# Reviewing a nanobody interface with an actinomycete ester cyclase

The target, an ester cyclase from Actinomycetes (possibly one domain of it): MSQREQLIRGIYRTMFETGDVTLADRIVTPGFVDHAAPPAPVPAGPDQLRAVVTYLHSVLTDIRYEIEDVLHDGDRLAYRTTMSATQTGELFGFPPNGRGFCTTQIHIVRFDGDRIAEHWACRDDLGALRQLGHIA

The starting nanobody (VHH): QVQLQESGGGLVQAGGSLRLSCAASGSDYIFNSMGWYRQAPGKLRELVAAITKKGIASYADSVKGRFTISRDNAKNTVYLQMNSLKAEDTAVYYCNAIELTRRDIYDYWGQGTQVTVSS

Modelled complex:
């Protein structure tokens, strides 16, 4: 397992699952861009990562990630995750109903040295809404 | 094998109260969410209330202020206190429990208990 792969796995275990954003400056570059973040006027940099993690923990609990496939190409790392959580706040306009979801996400990151400079993702949000019972 | 057993249903006059209980057996797992759904004849099953293992509760609008959900994680048991009951609350009430693993979600259901509210 490469050091970059170990870093990615650590980020999910120590930040996304816990909500602890204190190490964001060490994980991403000062110019970090999250192309998959919700629309918000958050400047480029570690605050984009902090905002996403903080938002997730404001509407979800029991957040877990499994890293399934990891693919390397130069400075880029692509990976497939399984994400699970219980809904506790309003999500995509739907109130919580005591249900959870377990869905696939695909991510690409670009490294600049030992830090992440960019992030892209595609998330199965329709699948999550179906599992939560909000849509058919 | 996880089993959910409801109790506390019955016949009650409008304005009265009932307390439902649901005990889970066959696992020491503390479920990520436990809750209650109900189904009246000819209607779809609907959420009544749910509560996470950390105690965060959610309620259907139709029962807010009248029903209170609680749980005892040590006993793997969820409760529904139903006050100010109305004829429209008449339904079969089903216990539900949610288990999240890192890769899967499991949904467990009880057999249901009848609640009948007479006017």
């Amino acid at each position: 397992m490469s050091q970059r792969e170990q870093l990615i796995r650590g980020i999910y275990r120590t930040m996304f699952e816990t909500g602890d954003v204190t190490l964001a400056d060490r994980i991403v570059t000062p110019g970090f861009v999250d192309h998959a973040a919700p629309p918000a006027p958050v400047p480029a940099g570690p605050d984009q990562l902090r905002a996403v993690v903080t938002y997730l923990h404001s509407v979800l609990t029991d957040i877990r990630y499994e890293i399934e496939d990891v693919l390397h190409d130069g400075d880029r790392l692509a990976y497939r995750t399984t994400m699970s959580a219980t809904q506790t706040g309003e999500l995509f306009g739907f109130p919580p109903n005591g249900r959870g979801f377990c869905t696939t996400q695909i991510h690409i990151v670009r490294f600049d040295g030992d830090r992440i400079a960019e992030h892209w993702a595609c998330r199965d949000d329709l699948g999550a809404l179906r599992q939560l019972g909000h849509i058919a | 094998q996880v089993q959910l057993q409801e109790s506390g249903g019955g016949l009650v006059q409008a304005g009265g109260s009932l307390r439902l209980s649901c005990a889970a057996s066959g696992s020491d797992y503390i479920f990520n969410s436990m809750g209650w759904y109900r189904q009246a004849p000819g209607k779809l099953r609907e959420l009544v209330a749910a509560i996470t293992k950390k105690g965060i509760a959610s309620y259907a609008d139709s029962v807010k202020g009248r029903f209170t959900i609680s749980r005892d994680n040590a006993k793997n048991t969820v409760y529904l206190q139903m006050n100010s009951l109305k004829a429209e609350d008449t339904a079969v009430y089903y216990c539900n429990a949610i288990e999240l693993t890192r890769r899967d979600i499991y949904d467990y259901w009880g057999q249901g208990t009848q609640v009948t509210v007479s006017s």

The site lies mainly on target strands, taking in R64 to E66, E68, T82, S84 to Q87 and G98 to C102. Loops contribute T61, D62, T88, P96 and N97, and helices add E17 and Q131. Numbering is sequential along each chain and follows no antibody scheme.

Nothing here is measured: every structure and every effect on binding is a prediction. Each step alters the best design so far, called the current lead, and is compared with it.

## Step 1: R102N

R102N probably impairs binding. In CDR3, the binder's R102 forms salt bridges with the target's E17 and E66, lies against R64 and E66, and hydrogen-bonds to the Y65 backbone. The variant cannot be placed reliably, but short, neutral asparagine presumably gives up attractions that outweigh any repulsion from the target's nearby R13 and R64. R102 stays.

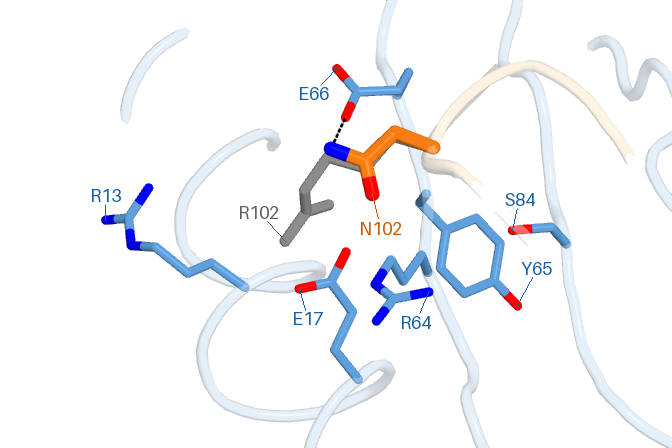
R102N near the target's R13, E17, R64, Y65 and E66, with the old side chain gray, the new one orange and target residues blue. Here and below, any dashes link polar atoms that lie close in one sampled model; the text goes by what most predictions agree on, which may be fewer bonds.

## Step 2: D107Y

The D107Y variant is predicted to bind much less strongly than the current lead. The binder's D107, also in CDR3, makes a salt bridge with the target's R99. Tyrosine removes the negative charge and adds bulk; either could matter, and no dependable pose emerges to separate them. The change is dropped.

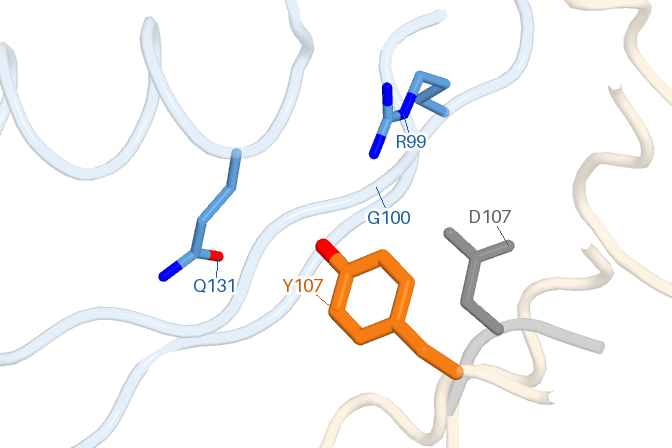
D107Y with the target's R99, G100 and Q131.

## Step 3: A50W

With A50W, predicted binding improves. Alanine at this CDR2 position reaches only the target's G98. Tryptophan spreads across T88, P96, N97 and G98 and hydrogen-bonds to the P96 backbone. Elsewhere, the binder's framework Y37 gains a hydrogen bond to the target's R99, and L100 shifts its packing from the target's T86 to S84.

A broad ring plausibly suits this patch because proline offers a nonpolar face and glycine leaves the backbone exposed. This variant becomes the current lead.

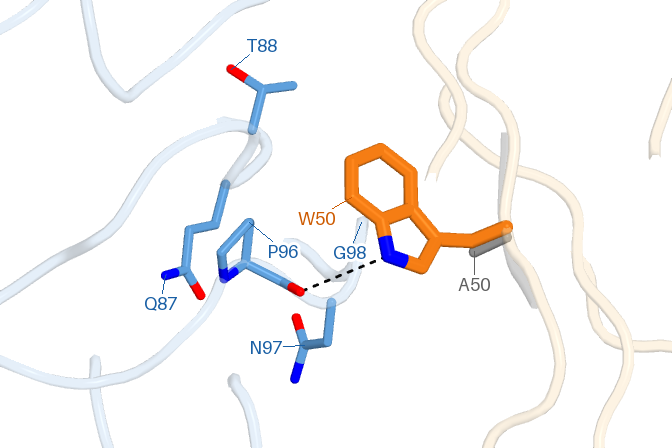
A50W with the target's T88, P96, N97 and G98.

## Step 4: R103E

I'd call R103E a heavy loser for predicted binding. The binder's R103, in CDR3, rests on the target's E66 and pairs with the charges of E66 and E68. The variant's placement is uncertain, but a glutamate facing these acids would be expected to turn attraction into repulsion. R103 is retained.

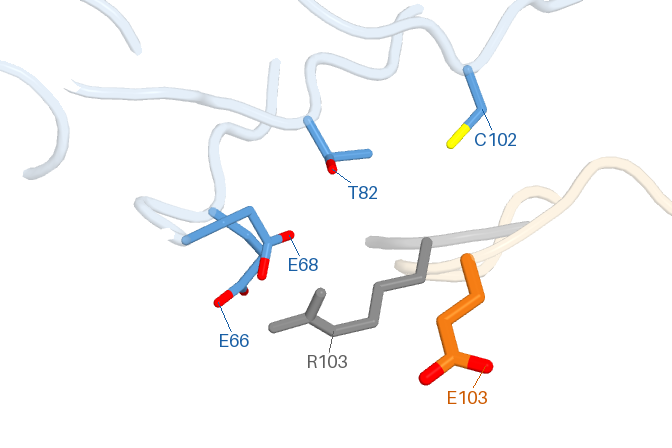
R103E laid onto the earlier design's pose, with the target's E66 and E68.

## Step 5: L100V

Modelled binding with L100V worsens. The binder's L100, in CDR3, sits against the target's S84 and A85, whereas valine only grazes these and T86, G100 and F101. The shorter side chain seems to fill the space less well, which costs something in this design. Leucine stays.

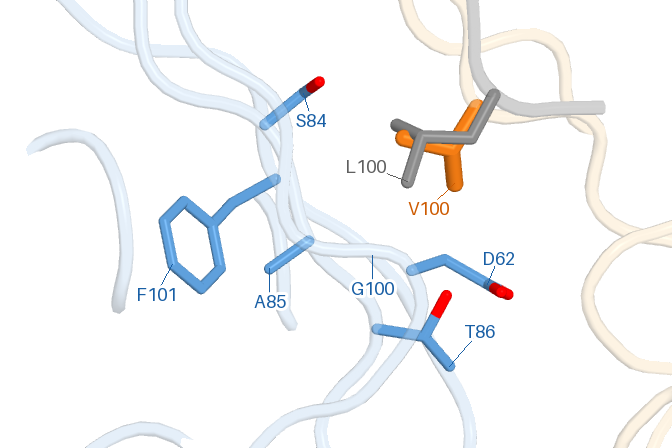
L100V with the target's S84, A85, T86, G100 and F101.

## Step 6: W50N

It would seem that W50N leaves predicted affinity far lower. Asparagine can donate a hydrogen bond, as the binder's W50 does to the target's P96 backbone, but it is too small to cover T88 and P96 to G98. No trustworthy pose results, so the importance of the ring's area is an inference. W50 is kept.

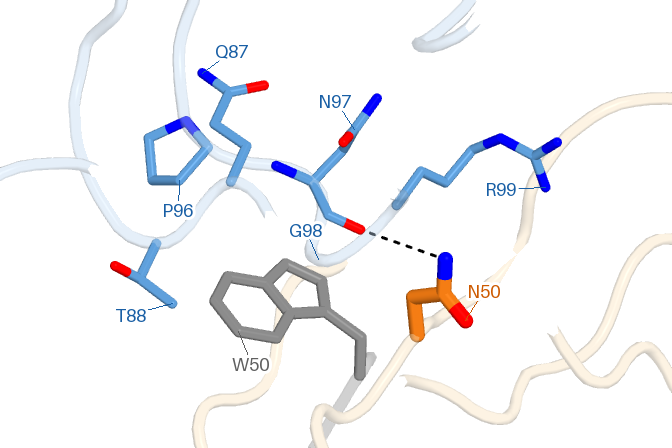
W50N with the target's T88, P96, N97 and G98.

## Step 7: N32K

N32K probably impairs binding severely. In CDR1, the binder's N32 hydrogen-bonds to the target's D62. Lysine might look like a natural partner for that acid, yet the variant finds no convincing position on the target. It may be too long for a spacing that suits asparagine, though the contacts do not settle this. N32 remains.

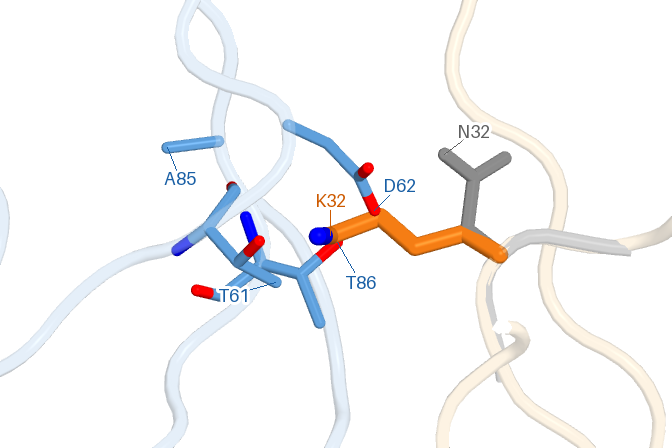
N32K laid onto the earlier design's pose, with the target's T61, D62, A85 and T86.

## Step 8: W50A + K54R

The W50A + K54R variant is expected to bind far more weakly than the current lead. Both changes are in CDR2. Alanine merely brushes the target's N97 and G98, giving up tryptophan's packing and hydrogen bond. Position 54 stays peripheral, with lysine skimming the target's T61 and D62 and arginine only T61.

The binder's S58 gains packing on the target's N97, L100 trades S84 for T86 and G100, and R102 loses its salt bridge to E66. Step 3 suggests that removing the ring contributes to the loss, but K54R is not tested alone. Neither change is kept.

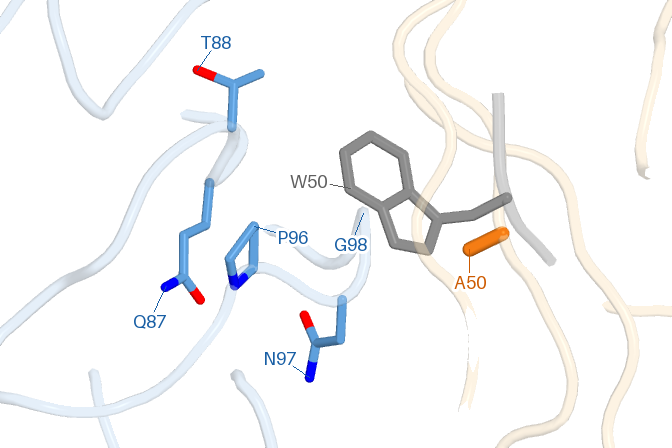
W50A with the target's T88, P96, N97 and G98.

## Step 9: I98Q + I105V

With I98Q + I105V, computed binding improves. At the binder's position 98 in CDR3, glutamine keeps isoleucine's packing against the target's R99 and adds a hydrogen bond to the G100 backbone. At position 105, in the same loop, valine covers the target's G100, F101 and C102 just as isoleucine does.

An amide is a sensible partner for exposed backbone, so the new bond is a plausible explanation, but the two changes cannot be credited separately. Both enter the current lead.

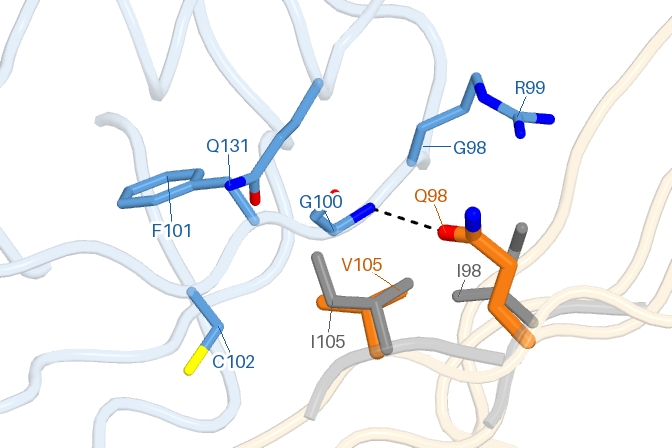
I98Q and I105V with the target's R99, G100, F101 and C102.

## Step 10: S33D + I56A

I'd expect S33D + I56A to be a major loser for binding. The binder's S33 (CDR1) hydrogen-bonds to the target's G98 backbone, and I56 (CDR2) leans on T88. Aspartate replaces a small hydroxyl with a charge that normally cannot donate a hydrogen bond, while alanine removes nonpolar surface. The variant has no reliable pose, and either change could be responsible. Both are discarded.

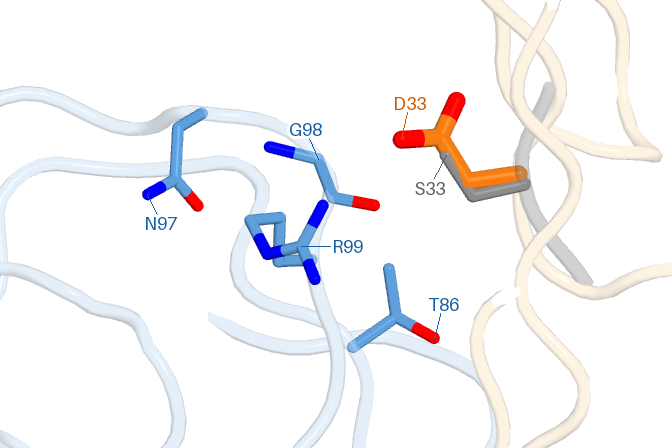
S33D laid onto the earlier design's pose, with the target's T86, N97, G98 and R99.

## Step 11: L100V

Predicted binding with L100V holds about level on the lead that now carries Q98 and V105. The binder's leucine packs against the target's S84, A85 and G100; valine again makes only glancing contacts, and the binder's V105 loses its packing on the target's C102.

The contacts do not explain why this costs less than in step 5. The value of leucine's extra reach apparently depends on the surrounding design. With no gain, L100 stays.

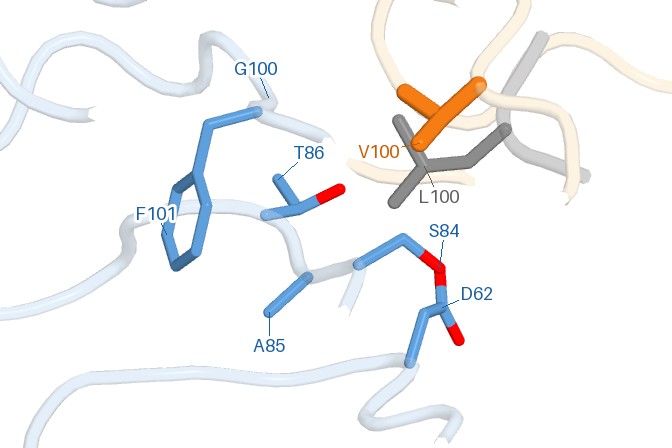
L100V with the target's S84, A85, T86, G100 and F101.

## Step 12: D107P

D107P appears to leave modelled affinity much lower. Proline cannot replace the binder's salt bridge to the target's R99, and it may also constrain CDR3. The complex is too uncertain to read, but loss of the charge is common to this variant and D107Y. Aspartate is retained.

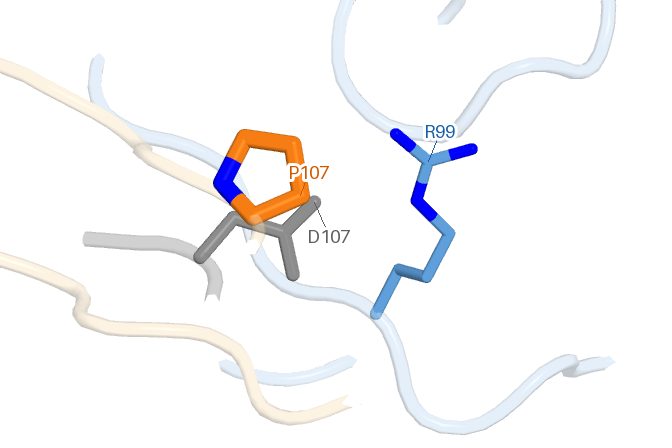
D107P with the target's R99.

## Step 13: L100K + V105T

L100K + V105T probably weakens binding. In CDR3, lysine keeps leucine's packing on the target's A85 and G100, leaves S84, and reaches D62 with packing, a salt bridge and a backbone hydrogen bond. Threonine holds on to the target's F101 but loses valine's contact with G100 and C102.

Meanwhile, the binder's N32 switches its hydrogen bond from the target's D62 to T86, Y37 loses its bond to R99, and Q98 gains packing on G100. Lysine may be displacing an existing partner of D62, or polar threonine may suit its patch poorly; the pair leaves this open. The current lead stands.

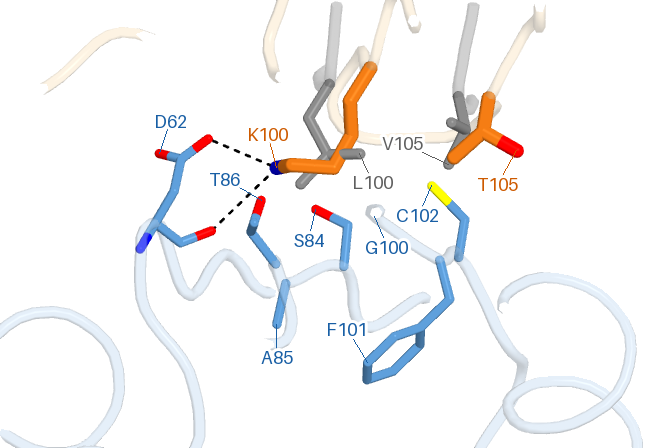
L100K and V105T with the target's D62, S84, A85, G100, F101 and C102.

## Step 14: T52V

The T52V variant is predicted to bind more strongly than the current lead. The binder's T52, in CDR2, has only faint contact with the target's T61, T86 and T88. Valine has nearly the same shape, with a methyl replacing the hydroxyl, and settles against T61 and T88. These threonines appear to offer a snug, nonpolar seat. V52 is carried forward.

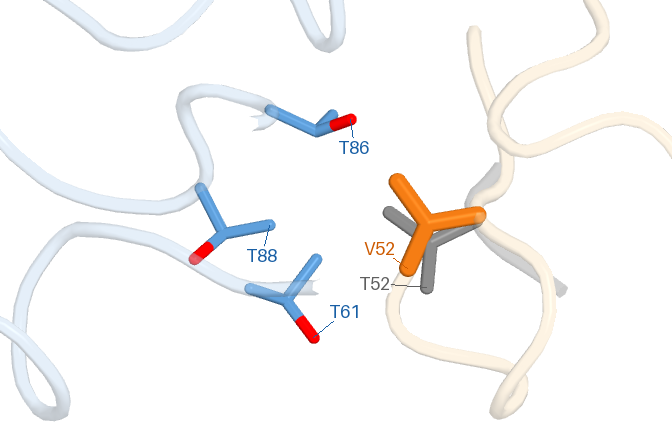
T52V with the target's T61, T86 and T88.

## Step 15: V52L

With V52L, predicted binding weakens sharply. Leucine leaves the target's T61 and T88 for T86 and G98. The binder's W50 loses its packing on the target's T88, Y37 loses its bond to R99, and N32 switches from D62 to T86. Q98 gains packing on the target's G100 and R102 regains the E66 salt bridge, evidently without compensating.

Size seems to matter here as much as nonpolar character, with the longer side chain unsettling its neighbors. Valine stays.

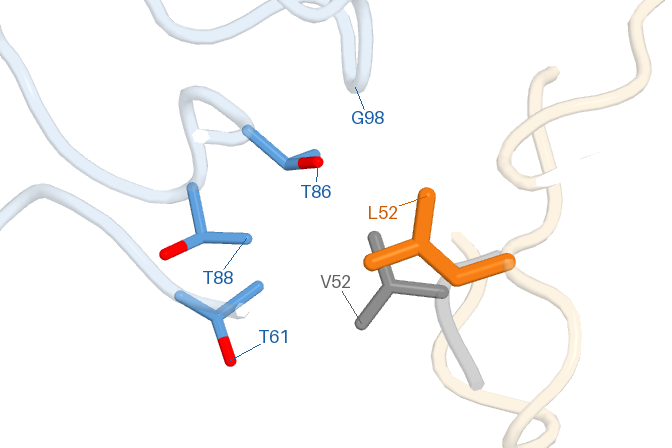
V52L with the target's T61, T86, T88 and G98.

## Step 16: D107S

I'd call D107S a substantial loser for computed binding. The binder's salt bridge to the target's R99 disappears, and serine keeps no lasting contact with the target. Since serine has neither tyrosine's bulk nor proline's rigidity, the missing negative charge is the simplest explanation for all three results. D107 stays.

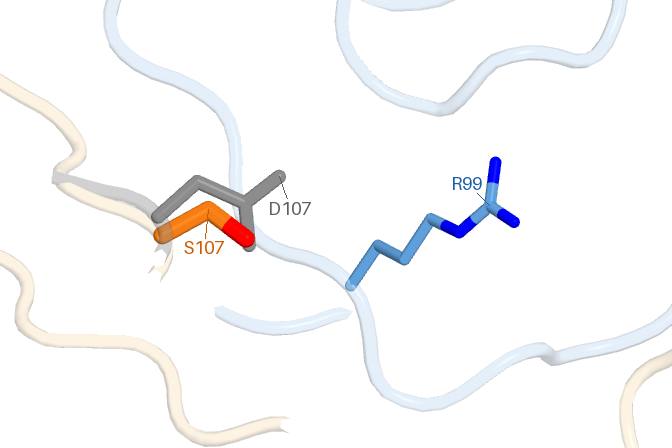
D107S with the target's R99.

## The resulting design

The best design comes from step 14 and carries A50W + T52V + I98Q + I105V. It is predicted to bind far better than the start, with a confidently modelled interface.

Its sequence: QVQLQESGGGLVQAGGSLRLSCAASGSDYIFNSMGWYRQAPGKLRELVAWIVKKGIASYADSVKGRFTISRDNAKNTVYLQMNSLKAEDTAVYYCNAQELTRRDVYDYWGQGTQVTVSS

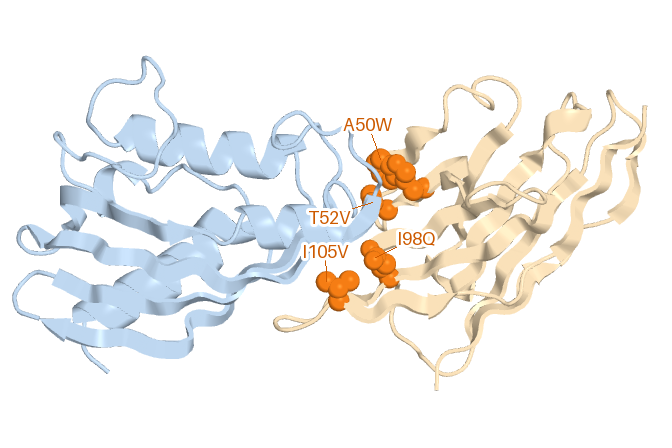
The whole final complex, with the target pale blue, the binder pale orange and side chains that differ from the start as orange spheres.

## What this target wants from a binder

The predictions favor a CDR3 whose charges complement the target: R102 near the target's E17, R103 against E66 and E68, and D107 opposite R99. In CDR2 they favor a broad aromatic, W50, over the target's T88 and P96 to G98, beside a compact nonpolar V52 against T61 and T88.

The favored design also uses neutral polar side chains, with N32 bonding to the target's D62, Y37 to R99, and S33 and Q98 to the backbone at G98 and G100. Its L100 packs by the target's S84 and A85, and V105 covers G100 to C102. Support for S33, Q98 and V105 comes only from paired changes, and valine at binder position 100 is at best neutral.

On the binder, the predictions argue against removing or reversing the CDR3 charges, shrinking W50 or lengthening V52. They also caution against adding lysine just because the target's D62 is nearby: neither variant that does so improves predicted binding, even when a salt bridge forms.